# Substitutions in a minibinder against a hemerythrin domain-containing protein

The target is a hemerythrin domain-containing protein from Streptosporangiaceae.

Target sequence: MADDLQRALAVGNELIAIHARFRDQLATLRAQAAGHPPQLDMDLKTHCLTFCEALHEHHQGEDHIGFPLLEQHFPTLRPVLEKLRDEHVVVARIYHDLTEALRREDLRQLRADLDRLTAELESHFDYEEEQLVAALNQLPGPA

Starting binder sequence: NREEIEEMIEIYLYDLKLLIIFFYNYNYINPDDEDELDEVYEIFEKKIKRFIERIEELLEEIN

Modelled complex:
């Protein structure tokens, strides 16, 4: 019992941990864009693109593996998971806009898109953690 | 810069860890459903390969 509970809490903690890393990197990107000279440099562009790609892969893993697992084990979560998938679409539209701003080297638009992404991701991560951590802590595997 | 690349590698590693945990739990739930497990294995294998490729690309950028 205690060992299973400890492992279940570790699964919920892993979700929180990956989200914290995304939050930290997004804050770093915003600071870099805010303090950046008028011209966009390659380090900022590369960091932004890598972040967007990592975020895309994270949500793809949730949509195709994590959320189906949770729905199968906890069918009552289906409406929550559908809302989370819808939020992934909204987030994806923002980072596509951000990558377009990078291609055009439009620093003003990049800053605006980073602000939009921050607001959306903070709300999304908060909701996801609120709704899913308890379920993740109940998964029966060795976690 | 190197620190930024290392942090992005950490993100991929943490995300990969989470995927492995999800896959392992999937096996607990469906140990005898071979068709369902084969489908999930294909998805998981593709994701693992993709994550490894991204990590390798980032490691090359450090060097």
């Amino acid at each position: 019992m205690a060992d299973d509970l400890q492992r279940a809490l570790a699964v919920g903690n892993e979700l929180i941990a990956i989200h914290a890393r995304f939050r930290d990197q997004l804050a770093t990107l915003r600071a870099q864009a805010a303090g950046h000279p008028p011209q966009l440099d390659m380090d900022l562009k590369t960091h932004c693109l890598t972040f967007c790609e990592a975020l895309h892969e994270h949500h793809q893993g949730e949509d195709h593996i994590g959320f189906p697992l949770l729905e199968q084990h906890f069918p009552t979560l289906r409406p929550v998971l559908e809302k989370l998938r819808d939020e992934h679409v909204v987030v994806a539209r923002i980072y596509h806009d951000l990558t377009e701003a990078l291609r055009r080297e439009d620093l003003r638009q990049l800053r605006a898109d980073l602000d939009r992404l921050t607001a959306e991701l903070e709300s999304h991560f908060d909701y996801e953690e609120e709704q899913l951590v308890a379920a993740l802590n109940q998964l029966p595997g060795p976690a | 810069n190197r620190e930024e690349i290392e942090e992005m590698i950490e993100i991929y590693l943490y995300d990969l860890k989470l995927l492995i945990i999800f896959f392992y739990n999937y096996n607990y739930i469906n140990p005898d459903d071979e068709d369902e497990l084969d489908e999930v294995y294909e998805i998981f294998e593709k994701k693992i390969k993709r994550f490894i490729e991204r990590i390798e690309e980032l490691l090359e950028e450090i060097n």

All structures and outcomes below are computed, with no laboratory measurement behind them.

(1) D15N/Y26F, in the binder's first helix, lowers computed binding relative to the starting design. Asp15 packs against target Ile18 and His58 and hydrogen-bonds to His58. Neutral Asn15 keeps that bond and adds one to the target's Ala54 backbone, but leaves Ile18. Phe26, lacking the tyrosine hydroxyl, trades a hydrogen bond to target Gln72 for broader packing. Either change could be responsible, and the starting design remains the running best.

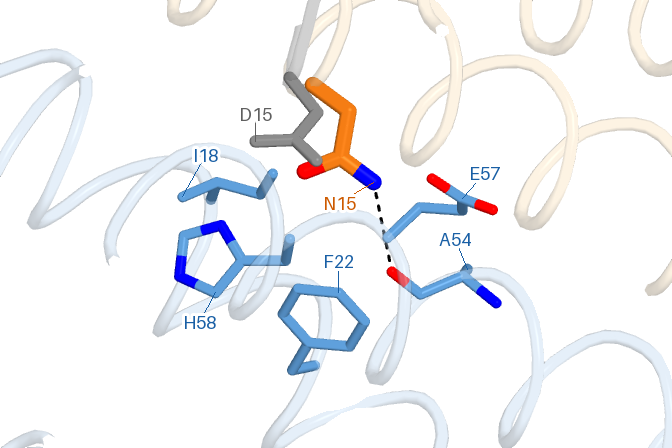
D15N near target Ile18, Ala54 and His58, with the old side chain gray, the new one orange and target residues blue. Here and below, any dashes link polar atoms that lie close in one sampled model; only those that persist from model to model count as bonds in the text.

(2) Y12L/I29K gives a predicted loss and is dropped. In the first helix, Tyr12 lies against target Ala54 and Glu57 and hydrogen-bonds to the Ala54 backbone. Leucine, shorter and nonpolar, retains only the Ala54 packing. Lys29 keeps the isoleucine's contact with target His73 and adds Gln72. The reduced contact at position 12 is a plausible cause, though it is not isolated.

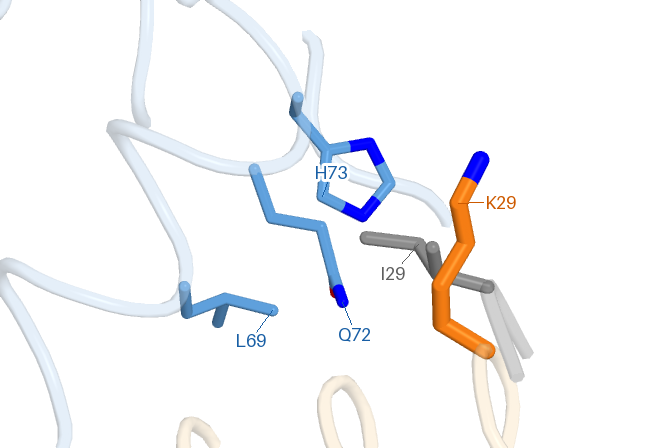
I29K beside target Leu69, Gln72 and His73.

(3) Y14L/R54H leaves predicted affinity about the same and is not kept. Leu14 stays against target Arg21 while exchanging Ala17 for Ile18. In the binder's second helix, Arg54 forms a salt bridge with target Glu53, whereas His54 packs against and hydrogen-bonds to Glu53 and Glu57. These polar contacts may compensate for the salt bridge.

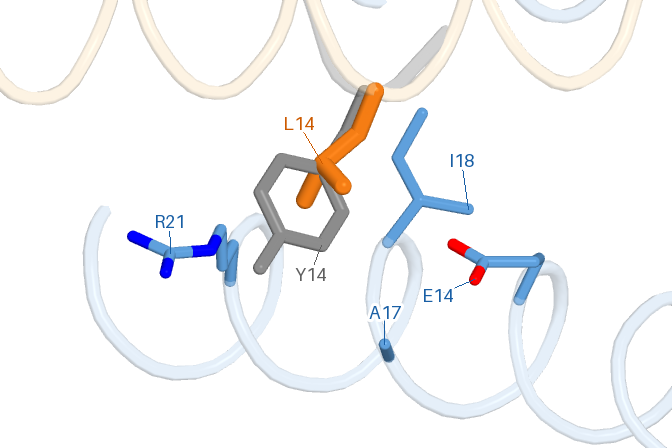
Y14L with target Ala17, Ile18 and Arg21.

(4) R50Y/R54Q is disfavored by the calculation and discarded. The binder's arginines pair with target Glu57 and Glu53, respectively. Tyr50 packs on both glutamates and hydrogen-bonds to Glu53, but Gln54 makes no stable contact. Removing both positive charges probably leaves this acidic patch less well matched.

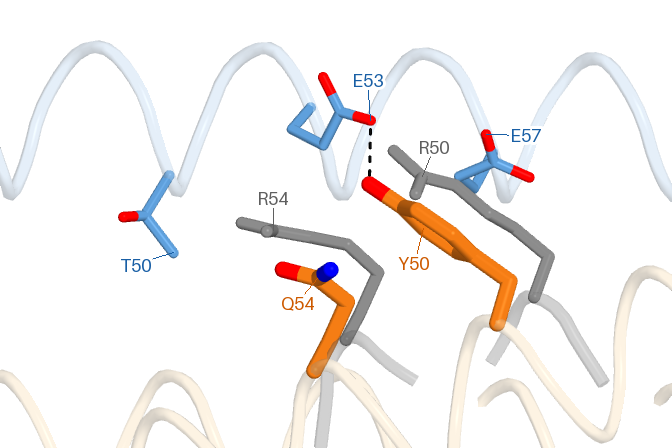
R50Y/R54Q opposite target Thr50, Glu53 and Glu57.

(5) Y12F/D15L produces a large predicted loss and is rejected. The substitutions remove the binder groups that hydrogen-bond to the target's Ala54 backbone and to His58. The mutant cannot be placed reliably on the target, so its new contacts are unknown. These neighboring polar groups may help position the first helix.

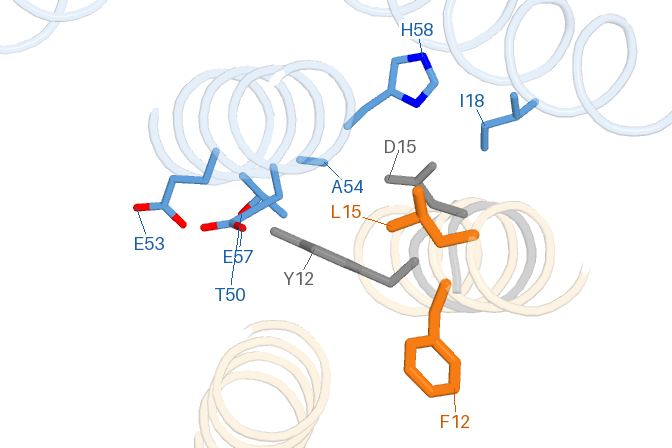
Y12F/D15L, laid onto the earlier design's pose, near target Ala54, Glu57 and His58.

(6) N1I/E10V has no appreciable effect on computed binding, so the running best stands. At the binder's N terminus, Ile1 packs against target Asp43, which asparagine only grazes. In the first helix, Val10 replaces the glutamate's salt bridge to target Arg21 with packing, suggesting that this charge pair is dispensable.

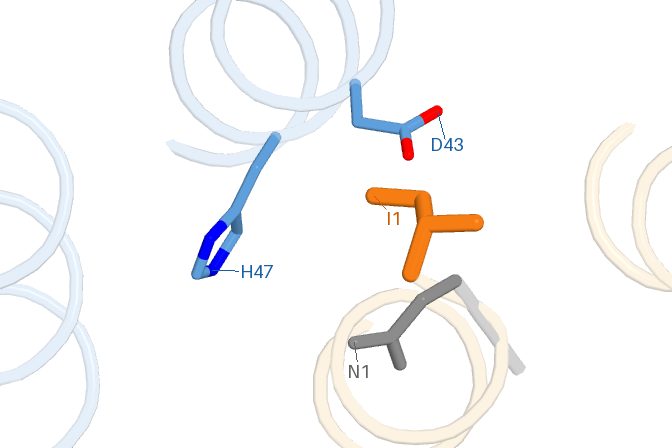
N1I near target Asp43 and His47.

(7) E4N/N25L is expected to help and becomes the running best. Early in the first helix, Glu4 hydrogen-bonds to target Gln32 and packs on His47; the shorter Asn4 bonds to His47 instead. Near the helix's other end, Leu25 gives up the asparagine's hydrogen bond to the target's Gly141 backbone but packs against Leu69 as well as Leu139. A hydrophobic side chain plausibly suits these leucines better, although the substitutions share the credit.

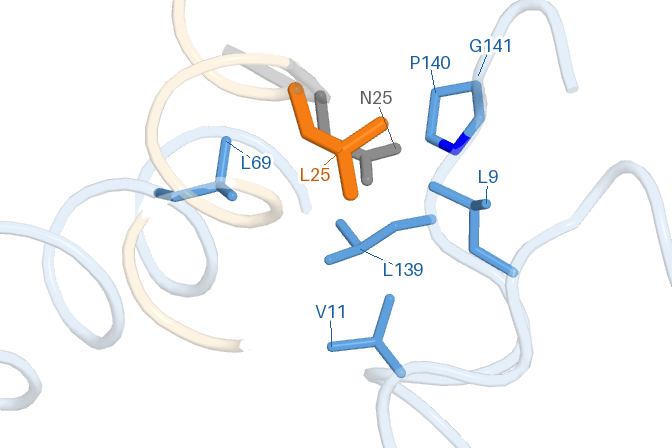
N25L among target Leu9, Leu69, Leu139 and Gly141.

(8) With N1S/L58F, predicted affinity decreases against the new running best, and neither substitution is retained. Ser1 gains a hydrogen bond from its backbone to target Asp43. Late in the second helix, Leu58 rests on target Thr50, but Phe58 finds no lasting contact. The bulkier ring may fit this site poorly.

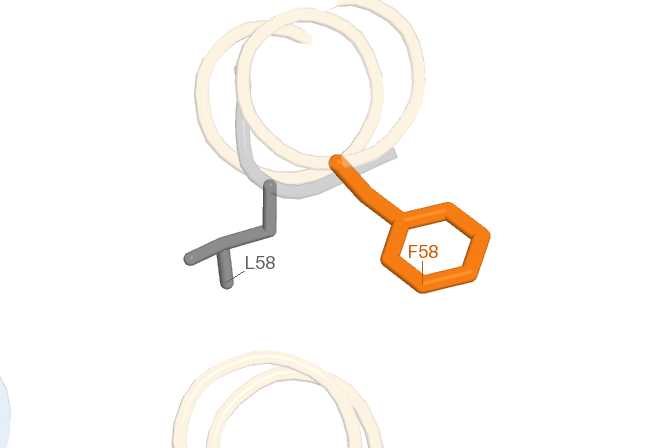
L58F, with the old binder laid onto the new pose and no target residue near enough to draw.

(9) Computed binding goes down with D15N/I29K, which is set aside. Asn15 keeps its hydrogen bond to the target's His58 side chain, but bonds to the backbone of Ala54 in place of that of His58. Ile29 packs on target Pro140 in the running best, whereas Lys29 only brushes Gln72 and His73. Each substitution has now appeared twice in a predicted loss, though never alone.

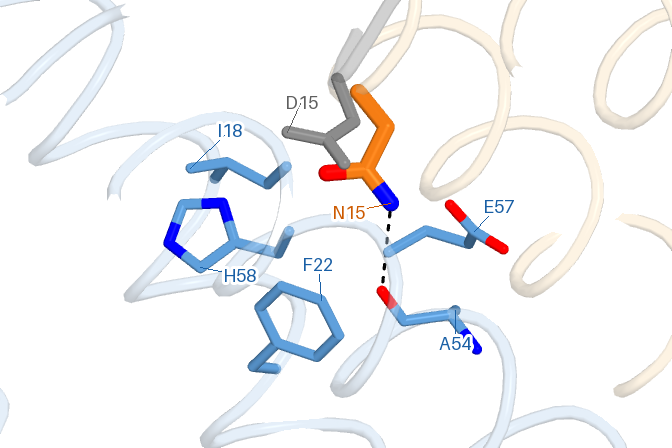
D15N with target Ile18, Ala54 and His58.

(10) M8Q/F44Y is strongly disfavored by the calculation and is dropped. Met8, in the first helix, packs against target His47, Thr50 and Phe51. Gln8 reaches target Gln25 and hydrogen-bonds to the His47 backbone, but loses Phe51. In the second helix, Tyr44 contacts target Ile65 more fully than phenylalanine does. A polar amide may be a poor replacement for methionine beside an aromatic ring.

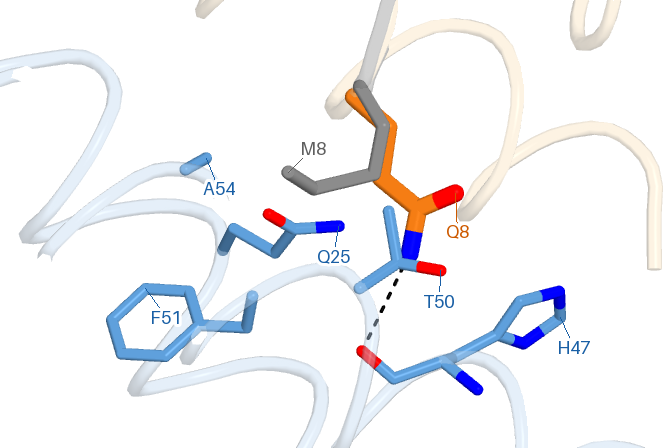
M8Q among target Gln25, His47, Thr50 and Phe51.

(11) E7K/Y28D is neutral in the calculation and is not adopted. Lys7 still packs on target Gln25 but cannot keep the glutamate's salt bridge to Arg21. Asp28 abandons the tyrosine's packing along the target loop from Pro140 to Pro142. These contacts, at opposite ends of the first helix, appear to contribute little.

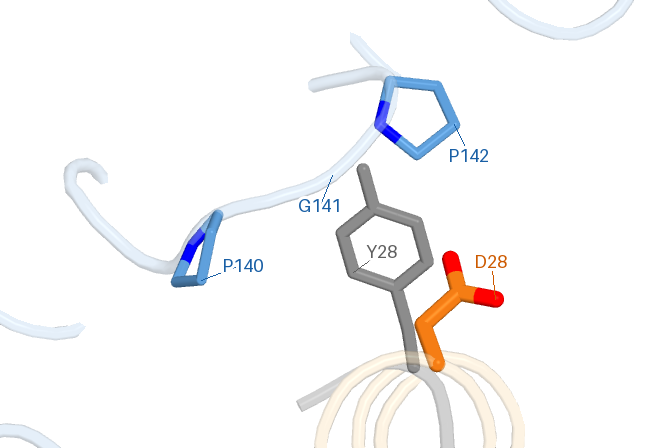
Y28D beside target Pro140, Gly141 and Pro142.

(12) F22L/F23R is expected to hurt, and the running best is unchanged. In the first helix, Phe22 spans target Val11, Ile65, Gly66 and Leu136, while the smaller leucine reaches only Ile65. Phe23 is barely in range of Ile65, and Arg23 has no steady partner. Poorer filling of the hydrophobic site around position 22 is a likely explanation.

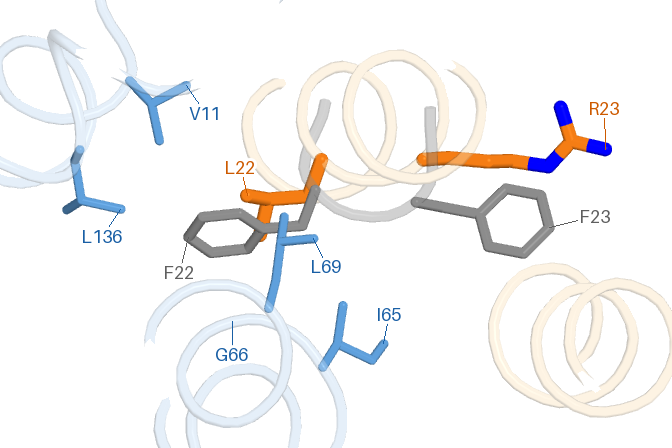
F22L/F23R with target Val11, Ile65, Gly66 and Leu136.

(13) Predicted affinity decreases sharply with F44N/R54Y, which is discarded. Neither new residue holds a target contact, so the light touch of Phe44 on target Ile65 and the Arg54 salt bridge to target Glu53 disappear. Binder Ile43 also leaves target His64 and Ile65. Since His54 was tolerated earlier, the salt bridge alone seems insufficient as an explanation; Phe44 may also support the binder's own helix packing.

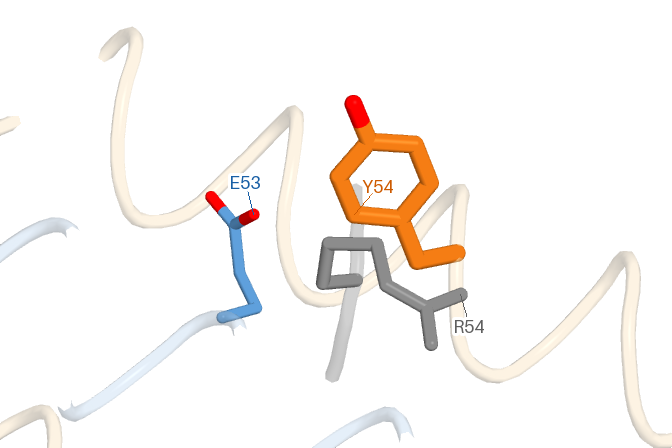
R54Y near target Glu53, with the old binder laid onto the new pose.

(14) L19I/I29L makes little difference to computed binding and is not carried forward. In the first helix, the branched Ile19 only skims target Ile65, on which leucine packs. Leu29 keeps target Pro140 and adds Leu69. Both substitutions preserve size and hydrophobicity, which may explain the tolerance.

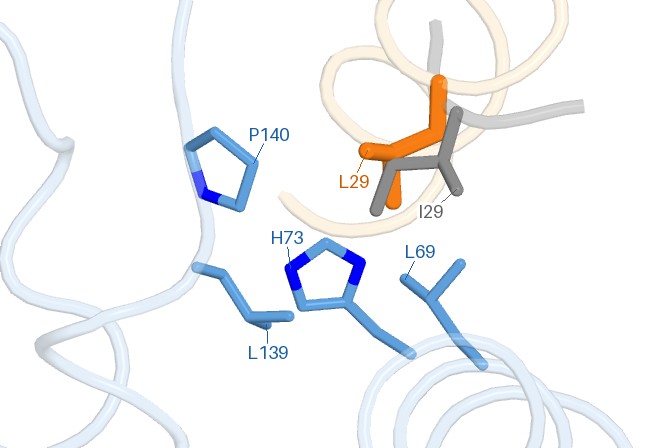
I29L with target Leu69, Leu139 and Pro140.

(15) M8Q/E61K brings a large predicted loss and is rejected. Gln8 hydrogen-bonds to target Gln25 and stays on Thr50, but loses the methionine's packing against His47 and Phe51. Binder position 61, late in the second helix, scarcely reaches target Thr46 with either charge. Both M8Q mutants lose Phe51 and fare badly, which points toward position 8 without isolating it.

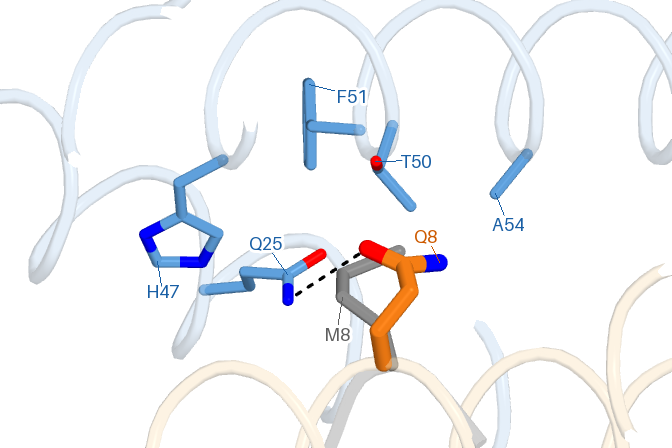
M8Q near target Gln25, His47, Thr50 and Phe51.

(16) Computed binding holds level with E7D/Y26N, so the running best stays. The shorter Asp7 exchanges the salt bridge to target Arg21 for a hydrogen bond to Gln25. Asn26 retains target Leu69 but loses the tyrosine's contact with Pro68. An aromatic ring does not appear essential at position 26.

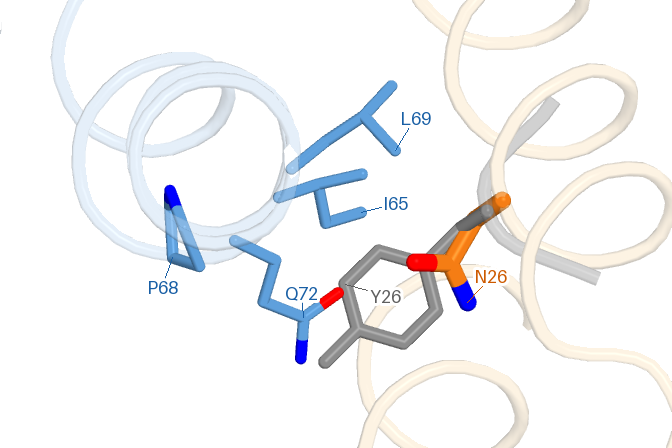
Y26N with target Pro68, Leu69 and Gln72.

(17) Y26Q/Y28E yields neither a predicted gain nor a loss and is not kept. Gln26 only grazes target Ile65, Pro68 and Leu69, and Glu28 leaves the target's Pro140–Pro142 loop. The binder shifts, bringing its Ile5 onto target Thr46 and His47, which may offset the lost aromatic packing.

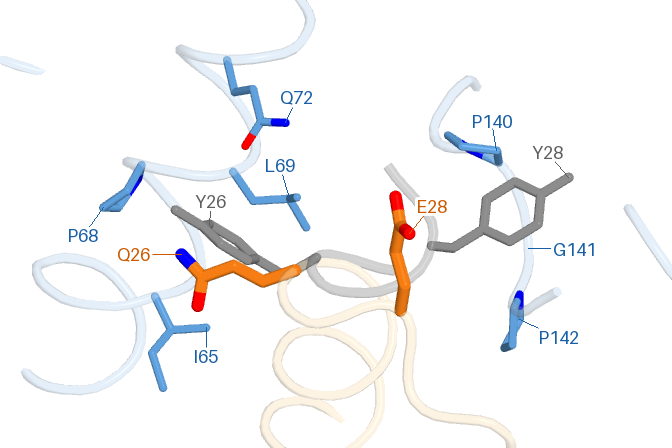
Y26Q/Y28E near target Pro68, Leu69, Pro140 and Pro142.

(18) Computed binding goes up with E10A/Y26F, which becomes the running best. Ala10 gives up the salt bridge to target Arg21 and hardly contacts it. Phe26 packs on target Pro68 and Leu69 as tyrosine does, and binder Val40 gains target Ile65. These contacts do not clearly explain the gain. Y26F also accompanied a predicted loss in mutant 1, with a different partner and background, so it cannot be credited alone.

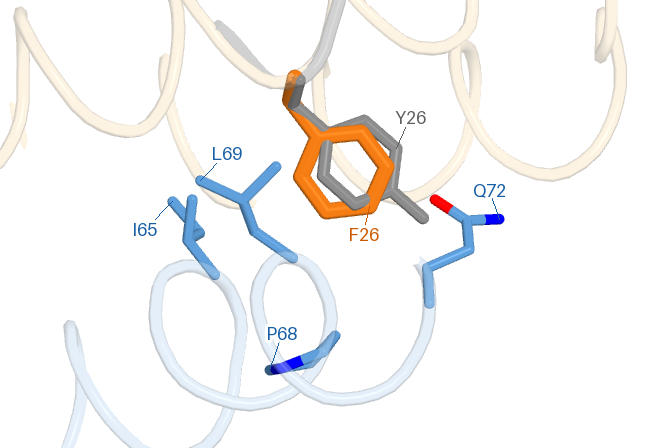
Y26F with target Ile65, Pro68, Leu69 and Gln72.

The best design overall carries E4N/E10A/N25L/Y26F. It shows a large predicted gain over the start, and its interface is modelled with confidence.

Final binder sequence: NRENIEEMIAIYLYDLKLLIIFFYLFNYINPDDEDELDEVYEIFEKKIKRFIERIEELLEEIN

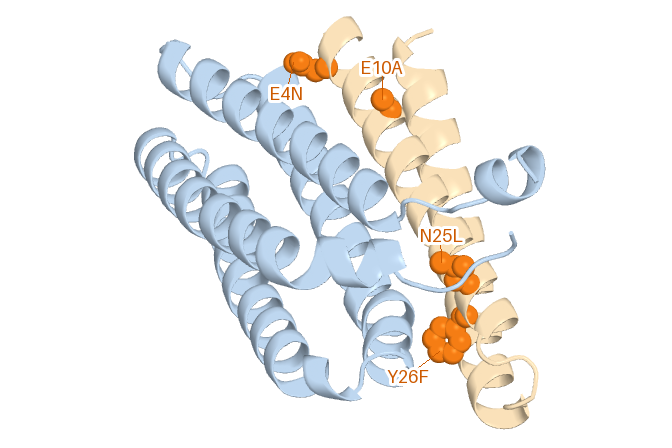
The final complex, with the target pale blue, the binder pale orange and side chains that differ from the start as orange spheres.

The predictions favor a first helix that combines hydrophobic packing with a polar center, although every inference rests on paired substitutions. Binder Met8 covers target His47 and Phe51, Phe22 sits against target Val11 and Gly66, and Leu25 meets target Leu9, Leu69 and Leu139. In between, Tyr12 and Asp15 supply hydrogen bonds to target Ala54 and His58. On the second helix, the calculations favor keeping Phe44 by target Ile65, Leu58 by target Thr50, and positive or hydrogen-bonding side chains at positions 50 and 54 opposite target Glu53 and Glu57.

Binder positions 7, 10, 14, 26 and 28 appear more permissive, with the best design placing alanine at 10 and phenylalanine at 26, alongside Asn4 against target His47. The predictions argue against glutamine at 8, replacing Tyr12 or Asp15, a smaller side chain at 22, lysine at 29, removing both arginines at 50 and 54, and combining Asn44 with Tyr54.